Changing a minibinder against segregation and condensation protein B

The target is bacterial segregation and condensation protein B.

Target sequence: MTGSEIHGPAPEAAAPGPASADGPPDGAAPRGADLQSVVESLLFVAASPTPLARLAQVTGATEDAVNEALEQIAASYGLAGRGLRLLHKGDRVYLTTAPESSAFIEKFLGLDLSSKLSTAALETLAVIAYRQPLTRGDIETIRGVNCDGVLRTLIARELVEPVGRLEQPGRPFLYGTTLQFLHYFGLDSLERLPPLPADRDAGAPPPTT

Starting minibinder: SKEEFEEARKELEKIIKKIQKKDDDDDDDDDDDKKKAKRKLLALMLATLLLYLRDGILTVEEAEEMAKEYIEDYKKQ

Here is the predicted structure of the unmutated complex.
């Protein structure tokens, strides 16, 4: 009578939790070096900067594990002098090419004629670098000419990017320099730009924090 | 004068183009990236002088002296 032994459905395959049913079909999350390899492949095929959460979702790994894999990928590129770099843009990551390959890539893609920045492009870039963030209208006021074509070129070269919007009607974009700008000019940070003589004498605040 | 102004402008533009052309023609590939970056920065600084010259922030003499300093500093490194 000891019907207390109703635990009969404790089968069996017990040793086995028969991967009964709901297992994802191929879904064992990659780990360690396998995760690193998968994440690198995903970044290679991605069309745009990819959120960490998206990489975790696709691989089935935690965001912490994905972040650790990303650190290993970045380290392997930096130490080896490889042709690729891992860059962050906020909570997103993407692969790009090494700056030292830029001239070859431009030639390969048929962009040789645009490998040099025109004097007008350099003047516009200087305005942005020293006075960012600015709208297009601000840039045109300082330059005294229309800058649509030059600004488009600087954006296509990834030297300039939108960094926000002005809080006014129309909410025009504000532009600033990129990490690629720093690489292009061999600078560690914007504070390494040489100070302008007028700014030094005019009591421009020293760069701090 | 206006003629001195335009002559100084044209001379700076010529120097900027020469510096950028040297980037394309440099034949030392191994150490080249730091040298190219320094030349590109020099070109940016000279273009800043053009901007300030046009806007009247610098006189012709000031712009020429600063350009000379930038070029000499570049050659030291």
């Amino acid at each position: 009578m000891t019907g207390s032994e109703i635990h009969g459905p404790a089968p069996e395959a017990a040793a086995p939790g028969p991967a009964s049913a709901d297992g994802p079909p191929d879904g064992a999350a990659p780990r360690g070096a396998d995760l690193q390899s998968v994440v690198e492949s995903l970044l290679f095929v991605a069309a745009s900067p990819t959120p960490l959460a998206r990489l975790a979702q696709v691989t089935g790994a935690t965001e912490d594990a994905v972040n650790e894999a990303l650190e290993q990928i970045a380290a392997s590129y930096g130490l080896a002098g490889r042709g690729l770099r891992l860059l962050h843009k906020g909570d997103r990551v993407y692969l790009t090419t090494a700056p030292e390959s830029s001239a070859f890539i431009e030639k390969f893609l048929g962009l040789d004629l645009s490998s040099k920045l025109s004097t007008a492009a350099l003047e516009t870039l200087a305005v942005i670098a020293y006075r960012q963030p600015l709208t297009r209208g601000d840039i045109e006021t300082i330059r005294g000419v229309n800058c649509d074509g030059v600004l488009r070129t600087l954006i296509a070269r990834e030297l300039v990017e939108p960094v926000g919007r002005l809080e006014q009607p129309g909410r025009p974009f504000l532009y600033g320099t990129t990490l690629q700008f720093l690489h292009y000019f061999g600078l560690d940070s914007l504070e390494r730009l040489p100070p302008l003589p007028a700014d030094r004498d005019a009591g421009a605040p020293p760069p701090t924090t | 004068s206006k003629e001195e102004f335009e002559e100084a402008r044209k001379e700076l533009e010529k120097i900027i183009k020469k510096i950028q052309k040297k980037d394309d023609d440099d034949d030392d590939d191994d150490d080249d990236d730091k040298k190219k970056a320094k030349r590109k920065l020099l070109a940016l600084m000279l273009a800043t002088l053009l901007l300030y010259l046009r806007d009247g922030i610098l006189t012709v003499e000031e712009a020429e002296e600063m350009a000379k300093e930038y070029i000499e500093d570049y050659k030291k490194q």

All structures and binding effects described here are computed predictions, not measurements.

Q: What does A37K do to the binder's hold on the target?

A: Predicted binding is essentially unchanged. On binder helix 2, A37 only grazes target Y184, F185 and G186. Lysine reaches further, hydrogen bonding to the backbone of target H183 and resting against G186, while binder D55 gains a salt bridge to target R131. These additions bring no clear benefit, so the starting design remains the incumbent, the best design so far and the basis for the next variant.

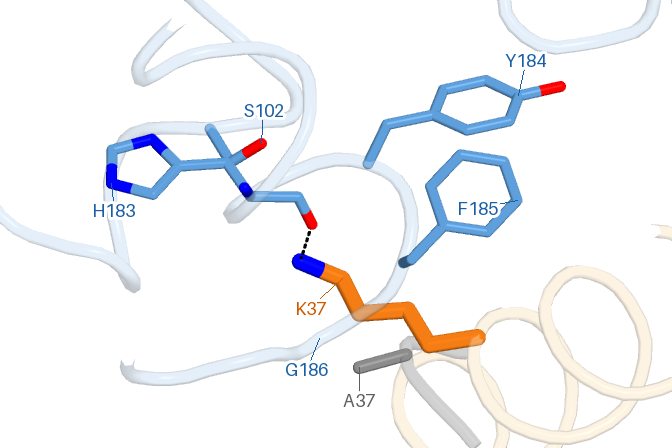
A37K near target H183, Y184, F185 and G186, with the old side chain in gray, the new one in orange and target residues in blue. Each close-up shows one of several predicted models, with close polar atoms joined by dashes; the discussion ignores those that don't recur across predictions.

Q: Does D24E+K40R+R54M make this a better binder?

A: No, it is predicted to be about the same. The change at loop position 24 loses a salt bridge to target K116, while R40 lies against target Y184 and F185 as lysine did. M54 gives up arginine's salt bridge to target E123 and backbone hydrogen bond to I142, but also removes a positive charge beside target R143. Losses and relief may cancel. The incumbent stays.

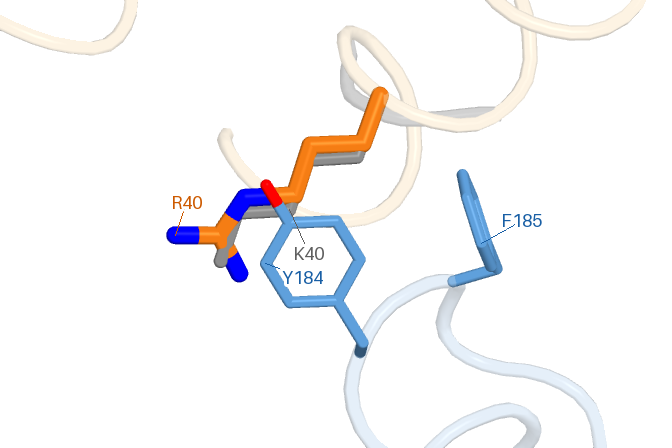
K40R beside target Y184 and F185.

Q: Does the L41N variant enhance binding?

A: No, it sharply reduces predicted binding. L41, on helix 2, sits against target F185 and P194, and with asparagine there the binder has no reliable modelled placement. A polar amide is costly to bury among nonpolar groups, which suggests this position needs a hydrophobic side chain.

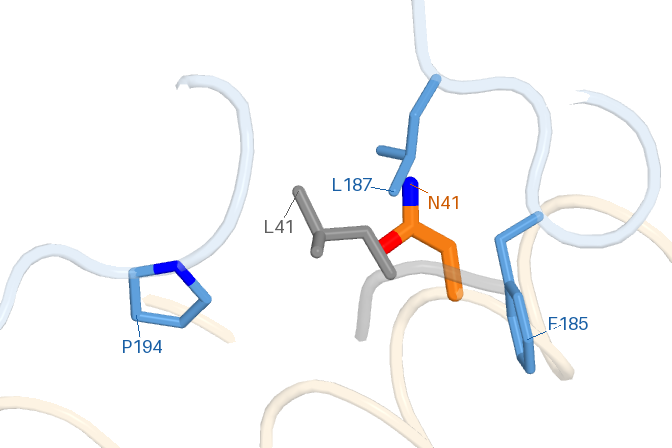
L41N with target F185, L187 and P194.

Q: Is D33Y+A47W+T48V enhancing, neutral or detrimental for affinity?

A: Strongly detrimental, by prediction, and again the complex cannot be placed with confidence. In the incumbent's helix 2, D33 hardly reaches target E100, A47 fits against L122 and E123, and T48 meets L196. A tryptophan forced into alanine's space is a plausible cause, though the changes are not tested separately.

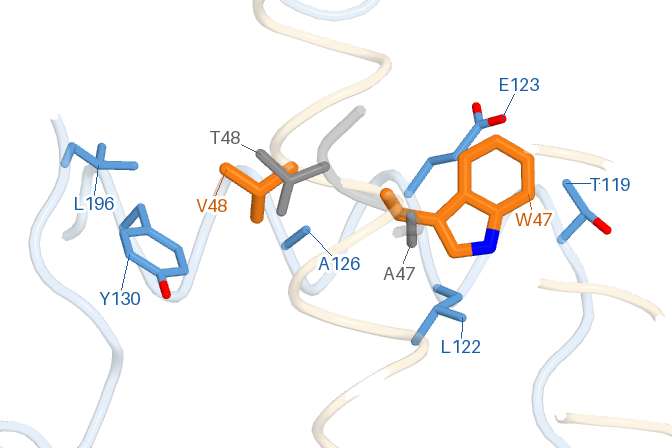
A47W and T48V among target L122, E123, A126, Y130 and L196.

Q: What consequence does D33R+T48I+R54I have for binding?

A: Binding is expected to weaken. R33 stays peripheral, skimming target A103. I48 trades threonine's contact with target L196 for A126 and Y130, and I54 loses all of arginine's steady contacts. Extra packing by binder L41 on target L187, and by L44 on L122, does not compensate. Since an earlier variant tolerated losing R54, suspicion falls on the branched isoleucines themselves, but neither is isolated.

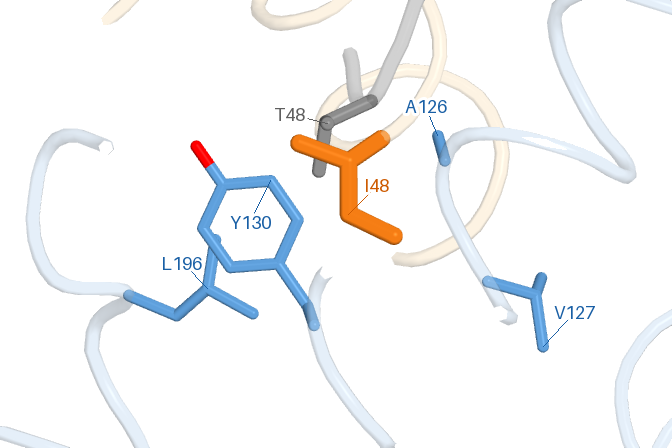
T48I with target A126, V127, Y130 and L196.

Q: Is the binder any better with K21R?

A: No, the prediction is about the same. K21 lies in a binder loop and just brushes target K116, and arginine has no lasting contact. Keeping the same charge at the fringe of the interface seems to matter little.

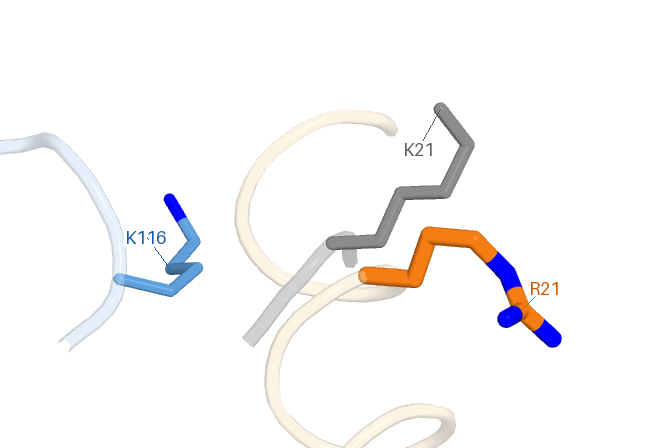
K21R near target K116.

Q: Does L41I enhance binding to the target?

A: No, it reduces modelled binding. Isoleucine keeps leucine's contacts with target F185 and P194 and adds L187, but binder L44, a helical turn away, loses target F181. Isoleucine branches right beside the backbone and may disturb how the helix settles. Hydrophobicity alone is evidently not enough at position 41.

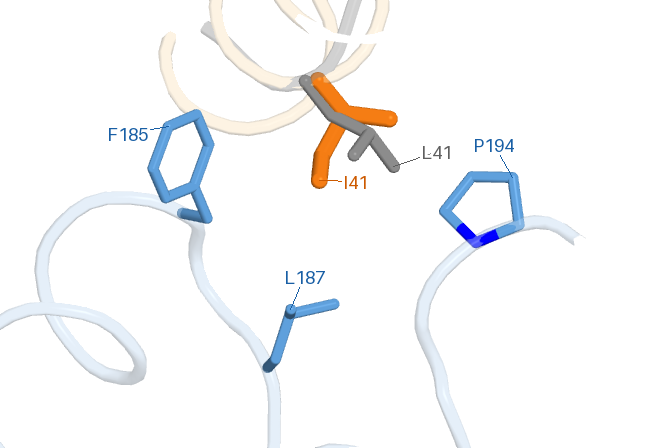
L41I against target F185, L187 and P194.

Q: How does D55S rate for affinity: enhancing, neutral or detrimental?

A: Enhancing, in the prediction, and this variant becomes the incumbent. Aspartate and serine at this helix 2 position both make only glancing contact with target I142. Elsewhere, binder E13 no longer sits close to the like charge of target E123. A small neutral residue may be easier to accommodate near isoleucine, but the contacts do not clearly explain the gain.

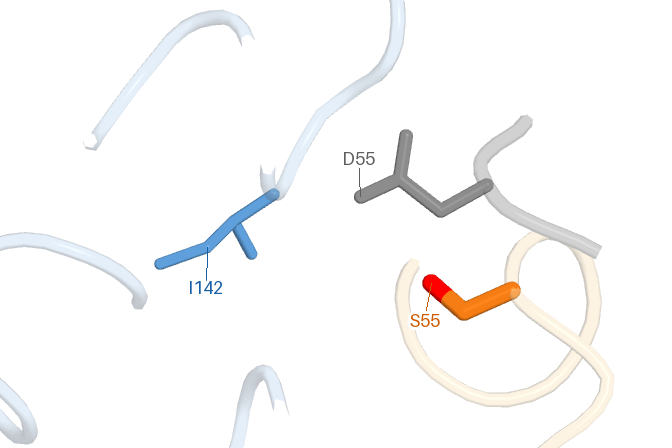
D55S beside target I142.

Q: What effect does K40A have on binding?

A: Essentially none is predicted. Alanine still rests on target Y184 and F185, suggesting that the useful contact comes from the part of the residue nearest the helix and that lysine's charged tip is dispensable. The incumbent keeps K40.

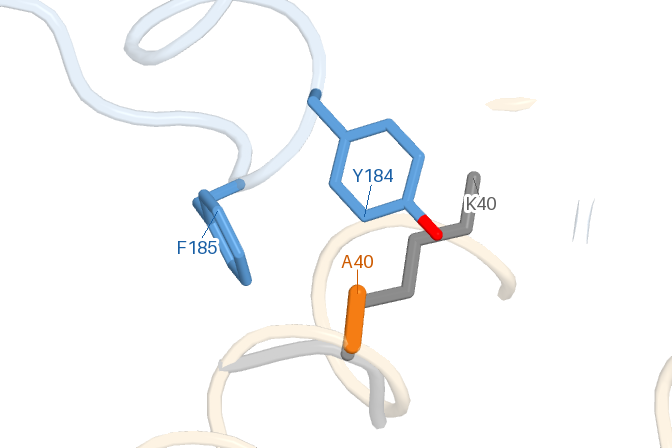
K40A against target Y184 and F185.

Q: Does K34R+L51I make the binder better?

A: No, it is computed to be worse. Neither residue at position 34 holds a target contact. On helix 2, L51 meets target V127 and R143, whereas I51 meets V127 and E123, and binder E13 again approaches E123. The shape at 51 is the likelier cause, although K34R cannot be excluded.

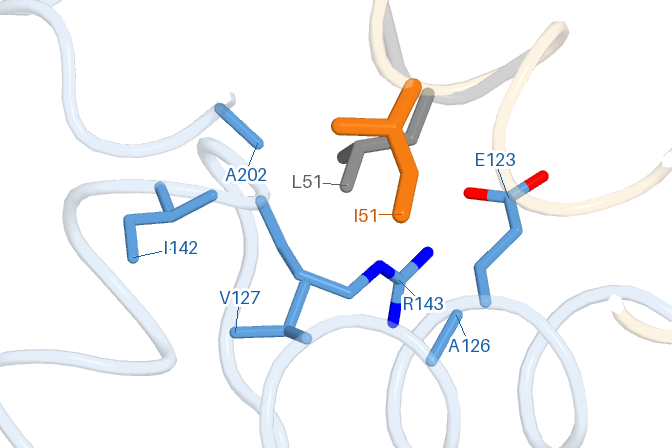
L51I with target E123, V127, I142 and R143.

Q: Does the K17L+L50N+Y52M variant enhance binding?

A: No, predicted binding falls steeply. On helix 1, L17 gains only a faint touch of target T119. On helix 2, N50 replaces leucine's packing against target E123 with a hydrogen bond, and M52 contacts P197 where tyrosine contacted L196. A short neutral amide may not repay the packing it gives up, though the other changes could share the blame.

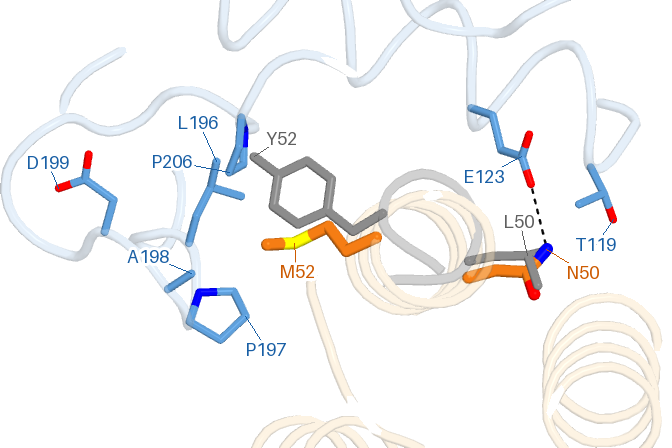
Y52M and L50N with target T119, E123, L196 and P197.

Q: Is the effect of L41F+L51V on affinity enhancing, neutral or detrimental?

A: It is predicted to be enhancing, and both changes join D55S in the incumbent. F41 keeps target F185 and reaches L187 and L193 in place of P194, its broad ring plausibly covering this nonpolar patch well. The smaller V51 keeps target V127 and exchanges R143 for E123. Binder T48 also gains target Y130, and Y52 hydrogen bonds to R131.

Credit belongs to the pair. Binder E13 is back near target E123 despite the improvement, so that repulsion is probably not decisive.

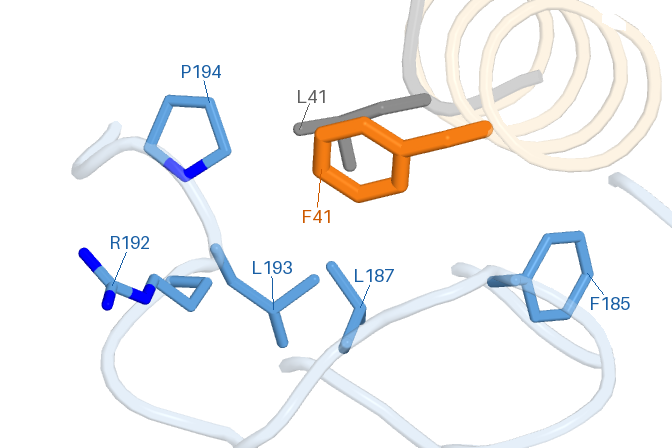
L41F among target F185, L187, L193 and P194.

Q: What happens to binding with A43K+L58I+M66Q?

A: It becomes weaker in the model. Binder L58, in a loop, and M66, on helix 3, both lie against target P197. Isoleucine hardly reaches it and glutamine loses it. K43, on helix 2, grazes target L122 as alanine did, and also the positively charged K116. Although binder F41 picks up target P194, uncovering the nonpolar ring of P197 is a reasonable explanation for the loss.

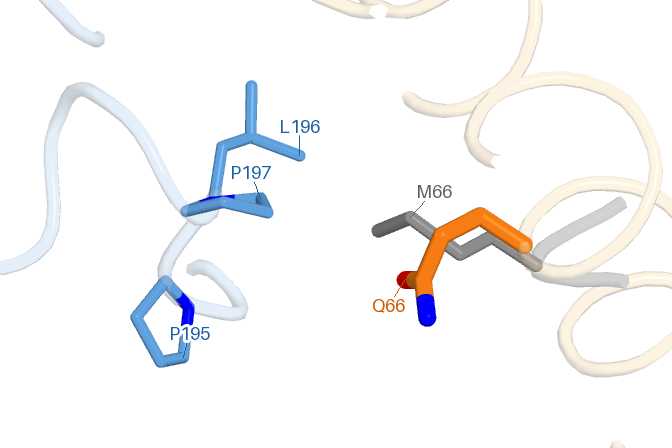
M66Q near target P195, L196 and P197.

Q: Does L50Q+V51F+R54M give a better binder?

A: No, the predicted binder is far worse. Q50 only skims target T119 and E123, losing leucine's packing, and M54 drops the salt bridge to E123. F51 keeps target V127 but shifts from E123 to I142 and R143, while binder Y52 loses its hydrogen bond to target R131. R54M was tolerated in another combination, so an oversized ring at 51 or the loosened grip around E123 may be responsible.

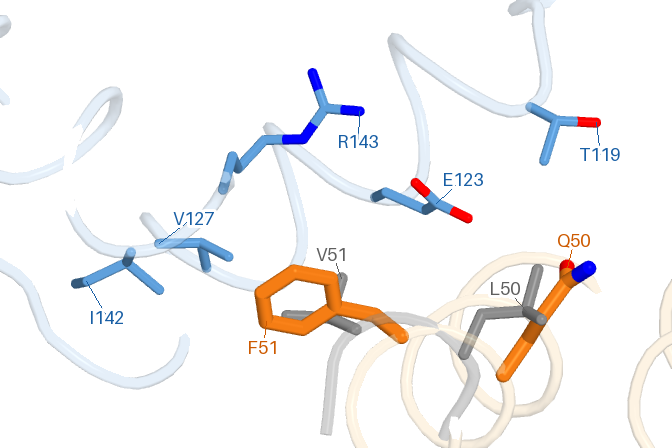
V51F and L50Q with target T119, E123, V127, I142 and R143.

Q: Does M45E+V51L enhance binding?

A: No, it greatly reduces computed binding. E45, on helix 2, still lies against target P194, but puts a charge where methionine offered a nonpolar surface. L51 keeps target V127 and loses E123. Earlier incumbents carried leucine at 51, so the cost of partly burying glutamate is the stronger suspect, though restoring leucine may contribute.

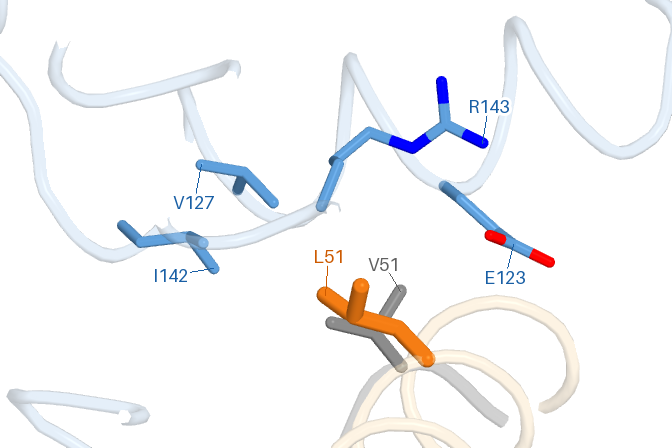
V51L with target E123, V127, I142 and R143.

Q: Should L44F+L50R+Y52Q be classed as enhancing, neutral or detrimental?

A: Enhancing, according to the prediction, and all three changes enter the incumbent. On helix 2, F44 keeps leucine's contacts with target L125, A126, F181 and F185 and extends to A129 and Y130, apparently filling this hydrophobic pocket more completely. R50 lies along target T119 and forms a salt bridge with E123, offering a long side chain and a complementary charge that the amides tried here lacked. Q52 keeps target L196 but loses R131.

The neighbours adjust too. Binder R9 pairs with target E123, while R54 gives up that salt bridge and its charge conflict with R143. Binder E13 settles on target T119, away from E123, and F41 gains P194. No single change can be given the credit.

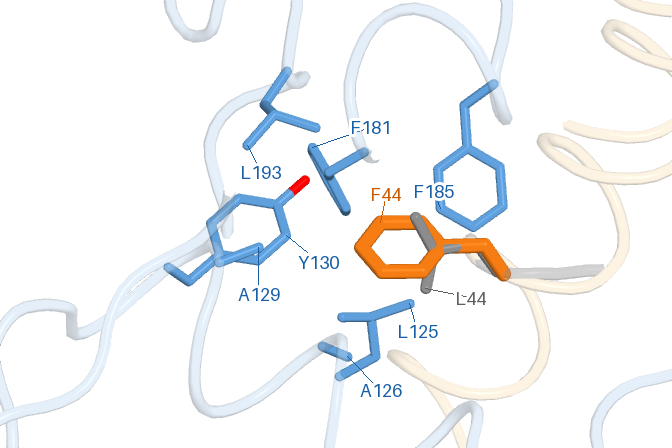
L44F among target L125, A126, A129, Y130, F181 and F185.

Q: What consequence does K22E+K40A have for binding?

A: Predicted binding stays about level. Loop position 22 has no stable target contact with either charge, and A40 again preserves the contacts with target Y184 and F185. Binder F44 adds target L193 without evident benefit. Neither change is kept.

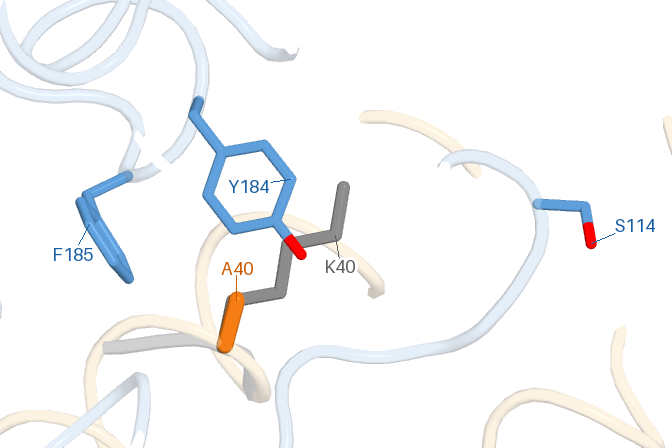
K40A near target S114, Y184 and F185.

Q: Does K40S+T48W+L58F make this a better binder?

A: No, it is expected to be worse. S40 keeps target F185 but loses Y184, and F58 stays on P197. W48 keeps target L196 and spreads onto A126, V127 and Y130. Meanwhile binder F44 gains target L193 and F41 loses P194. Tryptophan may be crowding the helix out of its best fit, though it is not tested alone. A wider footprint does not guarantee a better prediction.

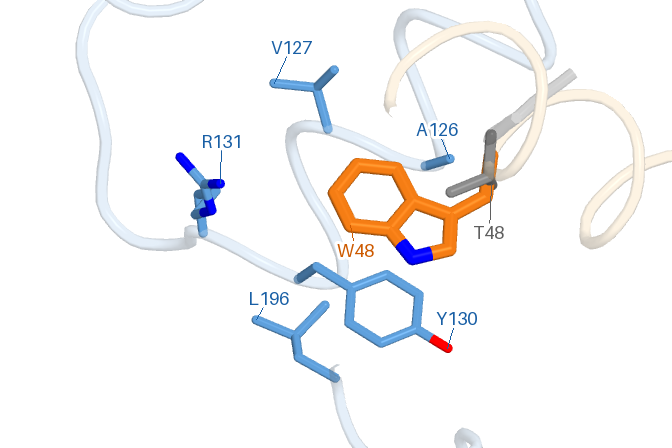
T48W with target A126, V127, Y130, R131 and L196.

The best design overall carries L41F+L44F+L50R+L51V+Y52Q+D55S. It is predicted to bind far better than the starting design, with a confidently modelled interface.

Final sequence: SKEEFEEARKELEKIIKKIQKKDDDDDDDDDDDKKKAKRKFLAFMLATLRVQLRSGILTVEEAEEMAKEYIEDYKKQ

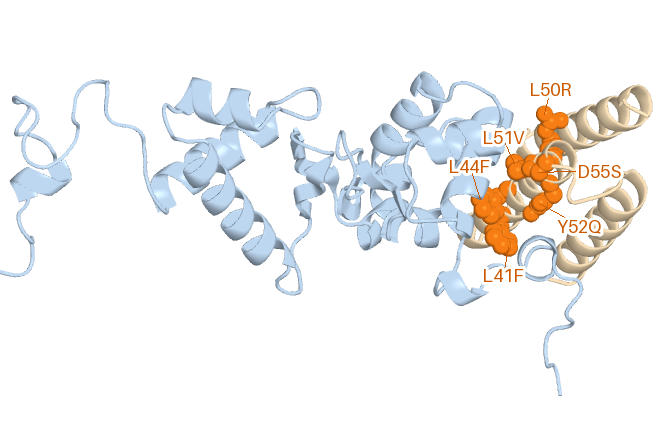
The whole final complex, with the target in pale blue, the binder in pale orange and side chains that differ from the start as orange spheres.

For this target, the predictions favor an interface carried by binder helix 2, with aromatic side chains at its hydrophobic centre. Binder F41 covers target F185, L187, L193 and P194, and F44 occupies the pocket formed by L125, A126, A129, Y130, F181 and F185. Around them, the preferred design has small residues at 47, 48 and 51, facing target L122, L196 and V127 respectively. It keeps nonpolar M45 against target P194, and I57, L58 and M66 against P197.

On the polar side, the predictions favor positive partners for target E123, supplied by binder R9 and R50, and neutral serine over aspartate at 55. Binder Q20, Q52 and R54 add supporting contacts with target K116 and L117, with L196, and with R143, respectively. Position 40 accepts lysine, arginine or alanine, and the changes tried at 21, 22, 24 and 37 make little difference.

The clearest things to avoid are asparagine and isoleucine at 41, each predicted to weaken binding on its own. Evidence from combined changes also argues against large rings at 47, 48 or 51, a negative charge at 45, neutral amides at 50, and stripping the nonpolar cover from target P197.